The site on this bacterial DUF2442 domain-containing protein posed a mixed chemical problem. It lay mostly along β-strands, where nonpolar side chains sat among charged ones and backbone groups were open to hydrogen bonding. A nanobody had to cover this surface while accommodating its polar groups.

Target sequence: MIEVTAVKPRSEYRLLVTFSNGEDKHFDMRPYLHYPVFQKLENPGFFALASVDYGTVTWPGDIDIAPETLFIKGTPA

Starting nanobody: QVQLVESGGGLVQAEGSLRLSCLVSGDTSDVFALGWYRQAPGKQREFVARIIIGGRLQYADSVRGRFTISKDNSKKTLYLQMGSLQPEDTAVYYCRLLDDNEYWGQGTQVTVSS

Computed backbone of the complex, before any changes:
Amino acid sequence: MIEVTAVKPRSEYRLLVTFSNGEDKHFDMRPYLHYPVFQKLENPGFFALASVDYGTVTWPGDIDIAPETLFIKGTPA
Amino acid sequence: QVQLVESGGGLVQAEGSLRLSCLVSGDTSDVFALGWYRQAPGKQREFVARIIIGGRLQYADSVRGRFTISKDNSKKTLYLQMGSLQPEDTAVYYCRLLDDNEYWGQGTQVTVSS
């Protein structure tokens, strides 16, 4: 089971993400911001609050994204 | 600009030990991950161990309990203490640093004889 181990929010709604298998990915959150659950992330200050909890990237308010989505849709760092 | 130089590889008998070093030079103000990967002949490069931002250590399952990663900031050196070495550990070992960019060393050969 793959887990996120660290995250660094970057400009333009990008994330740099490390995974439990030693791989790292860049992930572009912009295609996902139109979903209601992610709409708060459009605020750059809120987006920057990204952290790791429960083995994935989370934001305040129990907003999270599946680690598999980050891994499969991310590009190698 | 960052440069990584590995050393400490060599020939060792099974069950033996080695300590690898990676000297890190250049501007390292924003290190996100620093660790070791290895590549055996005919195989894909695989993760071994690393230190990620915040100090958390990660190990591949195949080396957990046998290898220990550490660093000495005063010497700008990353270490990999390898114990209970087996022939399957034979590989070129690479040091990798990730910040906004990815940097690799040239590698050091570890050969474990039976």

All structures and changes in binding were computed, and none was confirmed by measurement. Numbering is sequential along each chain rather than by an antibody scheme, and mutations always refer to the binder. Each variant was made from, and compared with, the incumbent, the best design up to that point.

In the starting model, binder F32 in CDR1 covered target A6, V7, K8, L16 and T18. Binder D30 formed a salt bridge with target K8, binder D100 with target R10, and binder R50 and R96 with target D24. Framework residues Y37 and F47 met the target around G22.

## Variant 1

Assessed in silico, R56Y+R96L+D100P looked like a large loss of binding. In CDR2, R56 had rested against target T5, while R96 and D100 in CDR3 had paired with target D24 and R10. The variant could not be placed reliably. Neither leucine nor proline can form a salt bridge, a plausible cause, although the mutations were not separated.

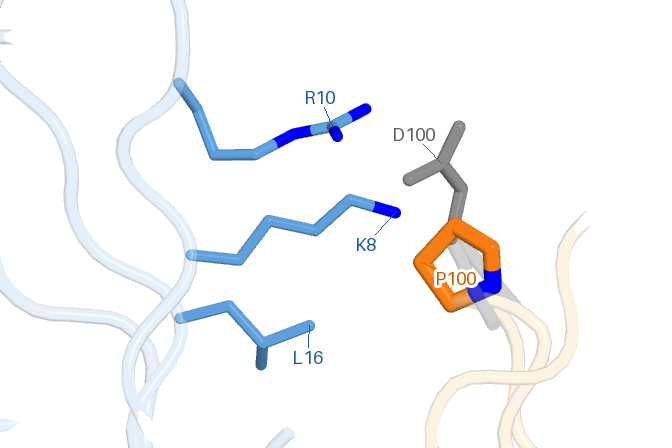
D100P near target K8, R10 and L16, with the variant laid onto the earlier pose, the old side chain gray, the new one orange and target residues blue. The close-ups each come from a single predicted structure, whose polar contacts are dashed; the description keeps to bonds found in a majority of the models.

## Variant 2

The effect of I52L was to lower predicted affinity. In CDR2, isoleucine had contacted target T5. Leucine, which branches farther from the backbone, also reached target T18, and binder Q58 gained a hydrogen bond to the backbone of target S20. These added contacts did not explain the decline, and I52 was retained.

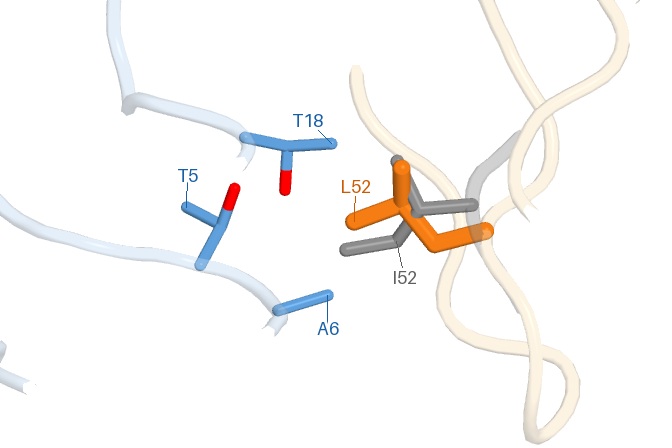
I52L beside target T5, A6 and T18.

## Variant 3

The R56S+R96V+D100M variant was predicted to bind far worse. No dependable complex emerged. Serine shortened the side chain that had met target T5, and valine and methionine offered no countercharge to target D24 and R10. Nonpolar bulk appeared a poor replacement for these ion pairs.

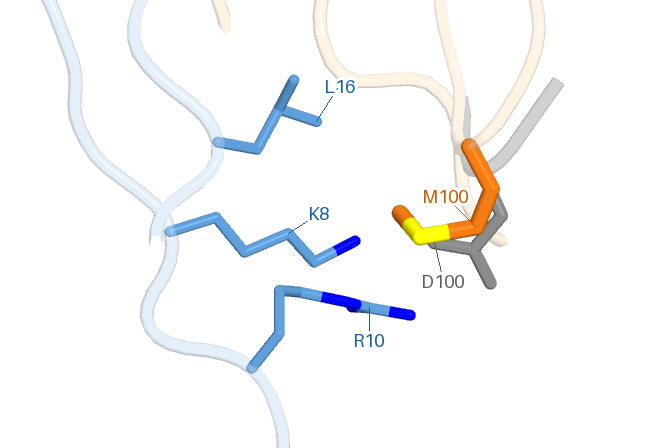
D100M near target K8, R10 and L16, with the variant laid onto the earlier pose.

## Variant 4

With R56W+R96S+D100G, computed binding fell sharply. The binding mode was again unresolved. Tryptophan replaced the arginine beside target T5, and small residues replaced the partners of target D24 and R10. Since large and small substitutes had now fared alike, lost charge seemed likelier than crowding, although a role for position 56 could not be excluded.

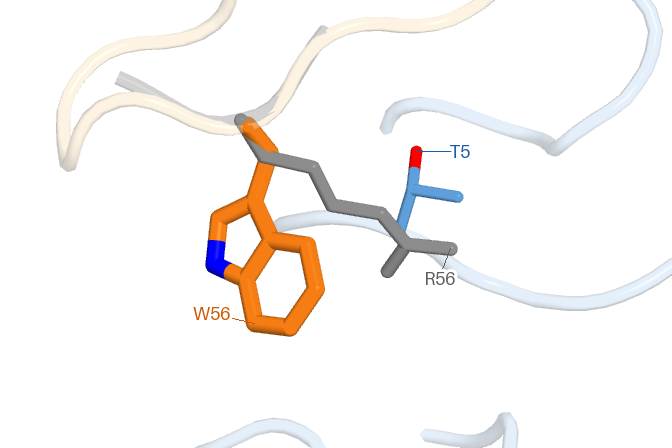
R56W near target T5, with the variant laid onto the earlier pose.

## Variant 5

In silico, L98F looked roughly neutral for binding. This CDR3 leucine had lain against target L16 and D24, whereas the larger aromatic ring met target D24, H26 and A77. Binder F32 additionally reached target V17, binder D99 paired with target K8, and the backbone of binder D100 hydrogen-bonded to target H26. The broader interface brought no clear advantage, and the incumbent stood.

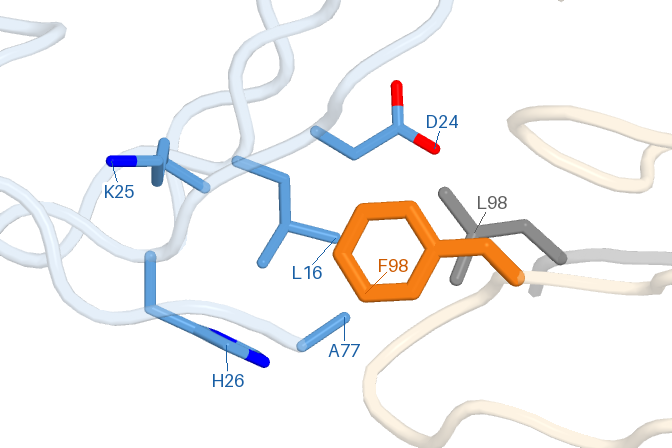
L98F among target L16, D24, K25, H26 and A77.

## Variant 6

I52S+I53W+D100G left predicted affinity about unchanged. The nanobody, however, adopted a different pose. Position 52 exchanged contact with target T5 for a serine hydrogen bond to target D64. Neighbouring I53 had only grazed target A6, but tryptophan settled against target Y32, F38, I65, A66 and T69, its backbone bonding to target D64.

G100 lacked the salt bridge to target R10 and merely brushed target P36. The indole may have favored this other, largely nonpolar patch, so the result did not show that D100 was dispensable at the original site. The variant was not kept.

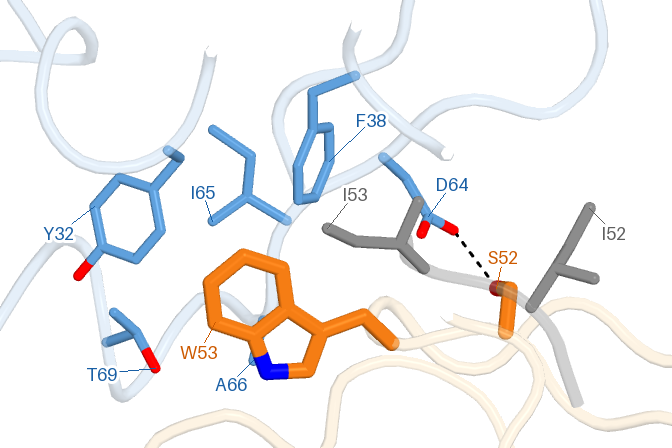
I53W and I52S near target Y32, F38, D64, I65, A66 and T69, with the old binder laid onto the new pose.

## Variant 7

The F32L+R50Y+Q58F variant was expected to bind much more weakly. Its position on the target was uncertain. Besides altering the broad nonpolar contact of F32, it replaced polar CDR2 residues with aromatic rings. R50 had paired with target D24 and hydrogen-bonded to the backbone of target F19 and G22, while Q58 had bonded to target T5 and the F19 backbone. Disruption of this network was a likely, but untested, cause.

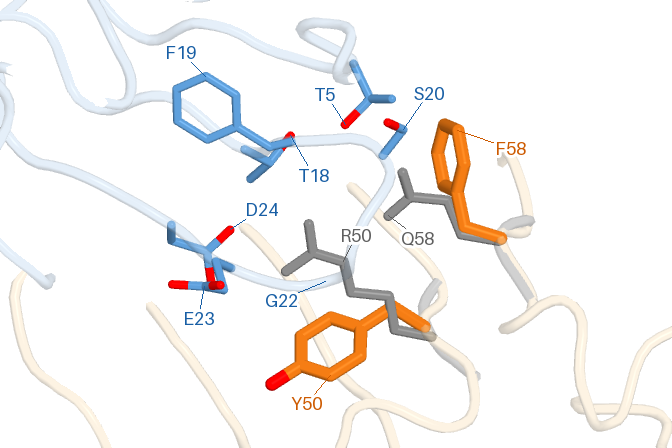
R50Y and Q58F near target T5, T18, F19, S20, G22 and D24, with the variant laid onto the earlier pose.

## Variant 8

With F32I+R56K+Q58I, computed binding rose. Isoleucine at 32 preserved the contacts with target A6, V7, K8, L16 and T18, so this patch did not require an aromatic ring. K56 no longer held steady contact with the target. I58 gave up the glutamine hydrogen bonds and lay against target T5 and S20.

Binder D30 also gained a backbone hydrogen bond to target K8 and a salt bridge to target R10, perhaps because CDR1 seated differently. No single mutation could be credited, and all three passed into the new incumbent.

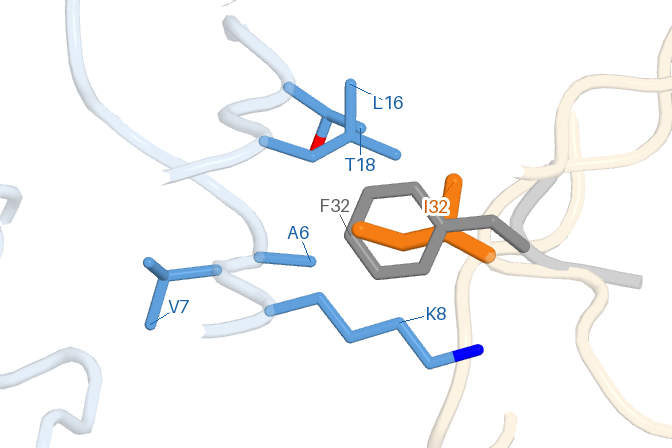
F32I against target A6, V7, K8, L16 and T18.

## Variant 9

Assessed in silico on this new background, I52L looked like a major setback for binding. I52 had been touching target T5 and A6, and with leucine no reliable complex was obtained. The contacts did not explain so large a response to an isomeric side chain, and the mutation was dropped.

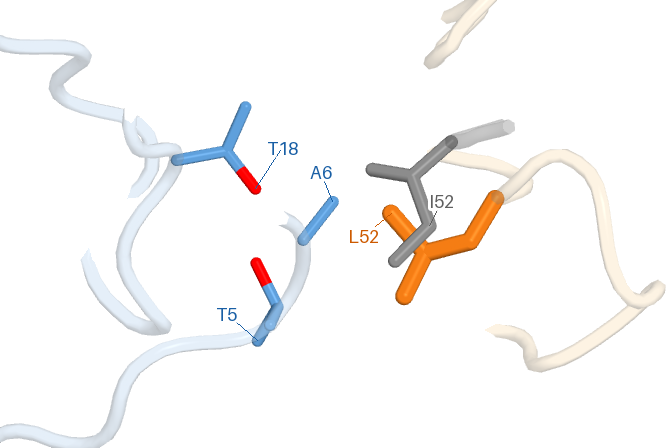
I52L beside target T5, A6 and T18.

## Variant 10

I58Q had essentially no effect on predicted affinity. Glutamine kept the contact with target T5, lost that with target S20 and restored the hydrogen bond to the target F19 backbone. Polar and nonpolar contacts seemed interchangeable here, suggesting that the gain in variant 8 had not depended on I58. The incumbent was unchanged.

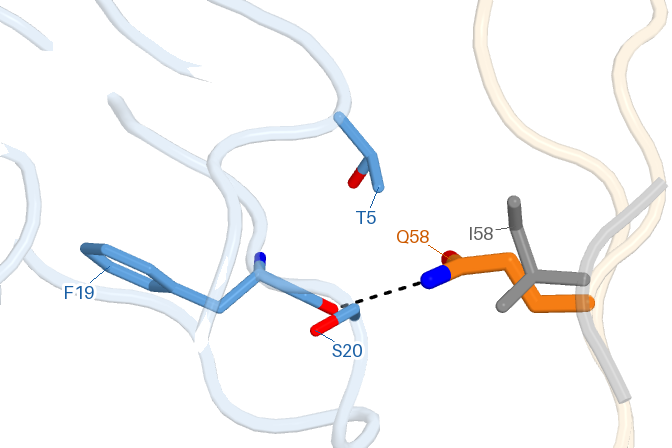
I58Q beside target T5, F19 and S20.

## Variant 11

The A33N+D99W+E102L variant was predicted to bind far more poorly. A33 in CDR1 and D99 and E102 in CDR3 had made only glancing contact with target T18, L16 and A77, respectively. The variant had no well-defined placement. Added bulk, or removal of negative charge near the target's basic residues, might have been responsible; light contact evidently did not guarantee freedom to mutate.

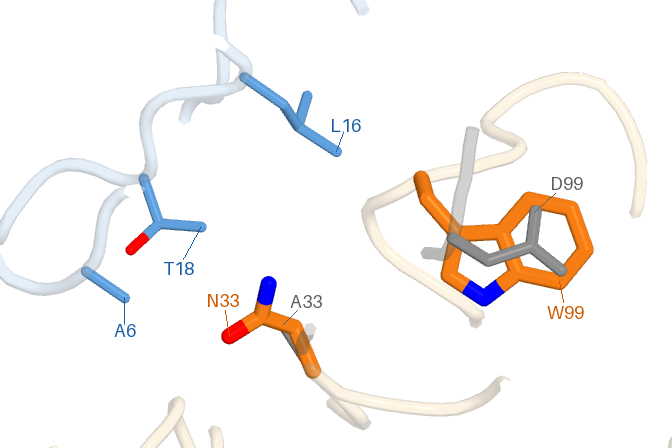
D99W and A33N near target A6, L16 and T18, with the variant laid onto the earlier pose.

## Variant 12

With A33S+I52L+I58Q, modelled binding dropped steeply. S33 lost the faint contact of alanine with target T18, while L52 added that residue to target T5 and A6. Q58 left target T5, stayed against target S20 and bonded to the backbone of target F19 and S20. These contacts did not account for the loss, but the earlier single mutations pointed more toward I52L than I58Q, with A33S untested alone.

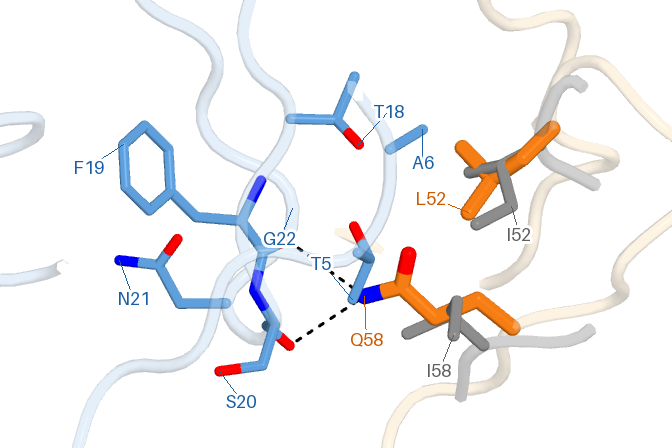
I58Q and I52L near target T5, A6, T18, F19 and S20.

## Variant 13

In silico, G55D+I58Q+L98F looked like an improvement in binding. Position 55 in CDR2 made no persistent target contact as either residue. Q58 traded contact with target S20 for the hydrogen bond to the target F19 backbone, and F98 added target H26 to the contacts with target D24 and A77. Binder I53 now met target K8, and binder D100 gained a salt bridge to target R14.

I58Q and L98F had each been neutral alone, the latter on the starting background, so the gain could have reflected G55D or the combination. This variant became the incumbent.

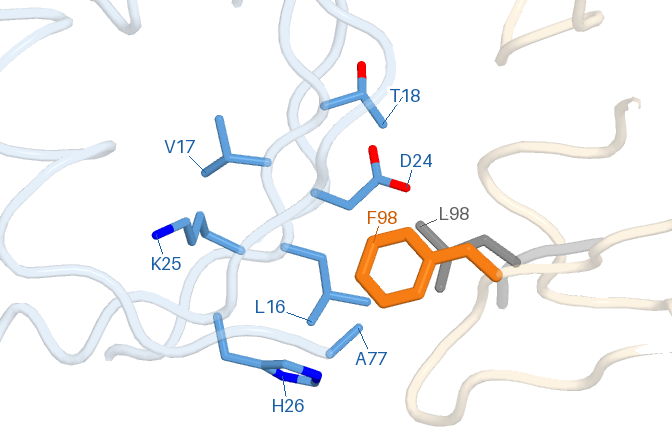
L98F among target L16, V17, T18, D24, K25, H26 and A77.

## Variant 14

The effect of A33G was to reduce predicted affinity. Deleting the methyl group removed a light contact with target T18, although binder I32 regained contact with target K8. Glycine may have loosened the backbone next to I32 or left a small void. Alanine was retained.

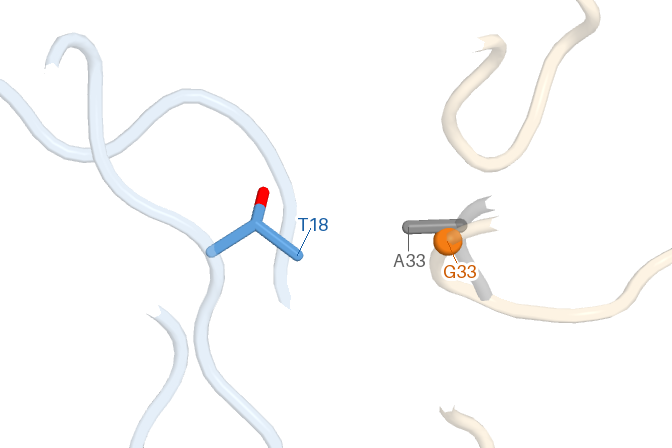
A33G beside target T18.

## Variant 15

The I32V+R96N+D99V variant was computed to bind far worse. It also shifted to a different pose. Position 32 left target A6, V7, L16 and T18 for target P60. N96 and V99 made no lasting contact, whereas R96 had paired with target D24 and D99 had skimmed target L16. Trimming the nonpolar anchor while removing a salt bridge may have undermined the original site.

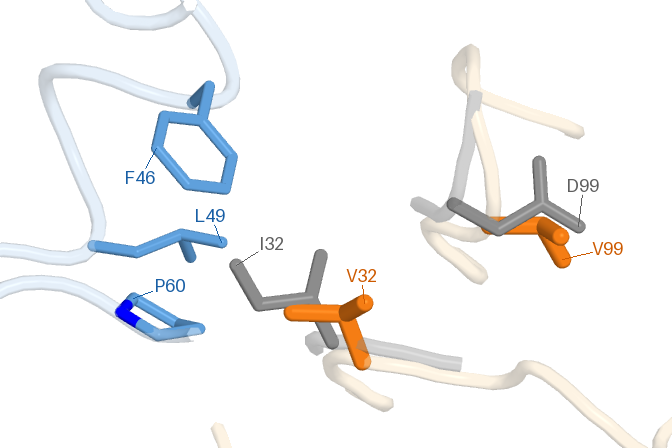
I32V and D99V near target F46, L49 and P60, with the old binder laid onto the new pose.

## Variant 16

With D100V, expected binding fell greatly. The aspartate had bridged target R10 and R14, and the valine variant could not be placed with any certainty. This single mutation isolated position 100, supporting the inference that these arginines needed an acidic partner in this pose.

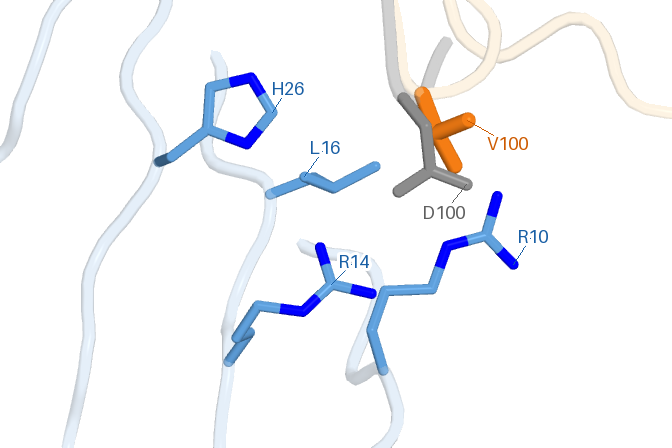
D100V near target R10, R14, L16 and H26, with the variant laid onto the earlier pose.

## Variant 17

Assessed in silico, D30G+R96Q+F98N looked like a severe loss of binding. D30 had paired with target K8 and R10, R96 with target D24, and F98 had covered target D24, H26 and A77. No credible complex was found. Glycine and the neutral amides could replace neither the charges nor the aromatic surface, although their separate costs remained unknown.

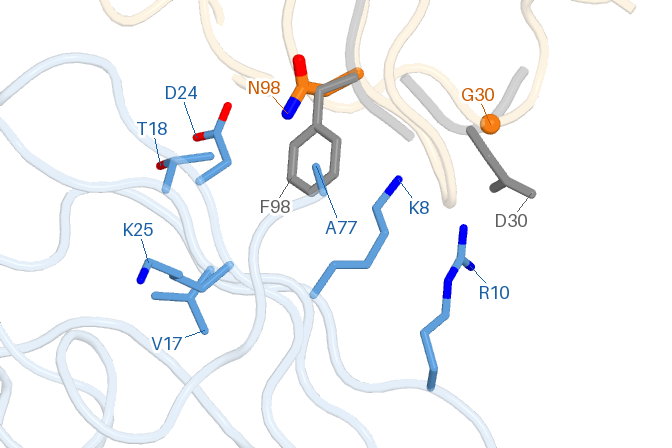
F98N and D30G near target K8, R10, D24 and A77, with the variant laid onto the earlier pose.

## Variant 18

The effect of I52L on this incumbent was to raise predicted affinity. Isoleucine had contacted only target T5, whereas leucine spanned target T5, A6 and T18. Binder I32 and D99 gained contact with target K8, and binder Q58 bonded to the target S20 backbone. Binder D30 lost its salt bridge to target R10, and binder F47 its contact with target N21.

Leucine had made similar contacts in variants 2 and 12, where predicted binding declined, so these alone did not explain the benefit. Its value apparently depended on the surrounding sequence. The mutation was kept.

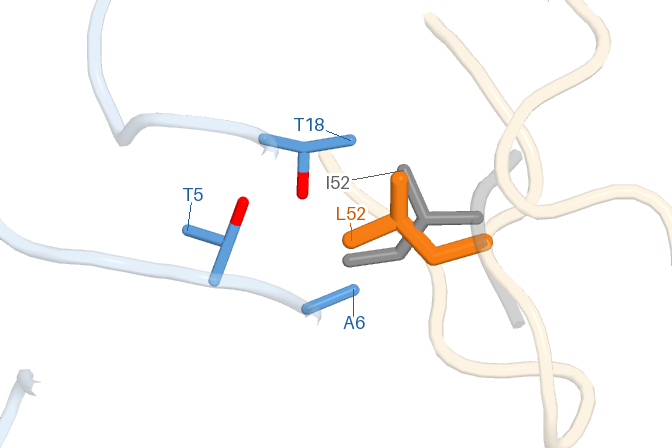
I52L beside target T5, A6 and T18.

## Final design and preferences of the target

Variant 18 was the best design overall, carrying F32I+I52L+G55D+R56K+L98F, with position 58 restored to glutamine. Its interface was modelled with confidence, and it was predicted to bind far better than the starting nanobody.

Final nanobody: QVQLVESGGGLVQAEGSLRLSCLVSGDTSDVIALGWYRQAPGKQREFVARILIGDKLQYADSVRGRFTISKDNSKKTLYLQMGSLQPEDTAVYYCRLFDDNEYWGQGTQVTVSS

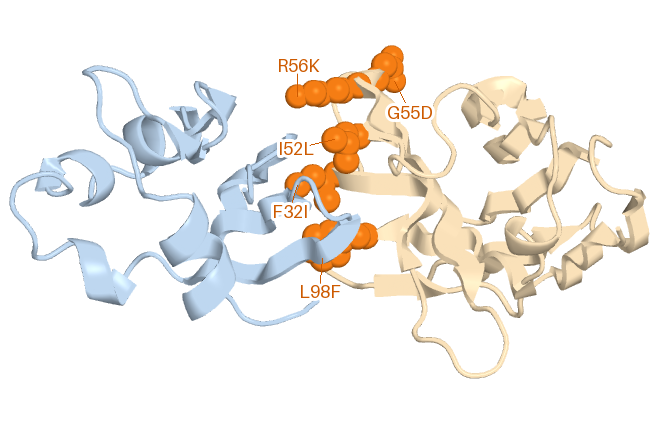
The final complex, with the target pale blue, the binder pale orange and side chains that differ from the start shown as orange spheres.

The predictions favored a nonpolar centre bordered by matched charges. Binder I32 covered the target patch of A6, V7, K8, L16 and T18, with alanine preferred to glycine at 33. Binder F98 lay against target L16, D24, H26 and A77, although leucine had served comparably at the start. Position 52 suited a branched aliphatic residue beside target T5, with leucine favored only in the last background. Position 58 accepted either glutamine or isoleucine.

Among the charges, the clearest preference was for aspartate at binder position 100, facing target R10 and R14. Binder D30 and D99 engaged target K8. Binder R50 and R96 paired with target D24, and R50, Q58 and framework Y37 hydrogen-bonded to the target backbone between F19 and G22. Every variant replacing either of these arginines was predicted to bind far worse, though neither was changed alone.

The predictions argued against neutralizing these charges and against replacing the binder's peripheral residues A33, D99 and E102 together. Neither added contacts nor a result from another background reliably signalled higher predicted affinity.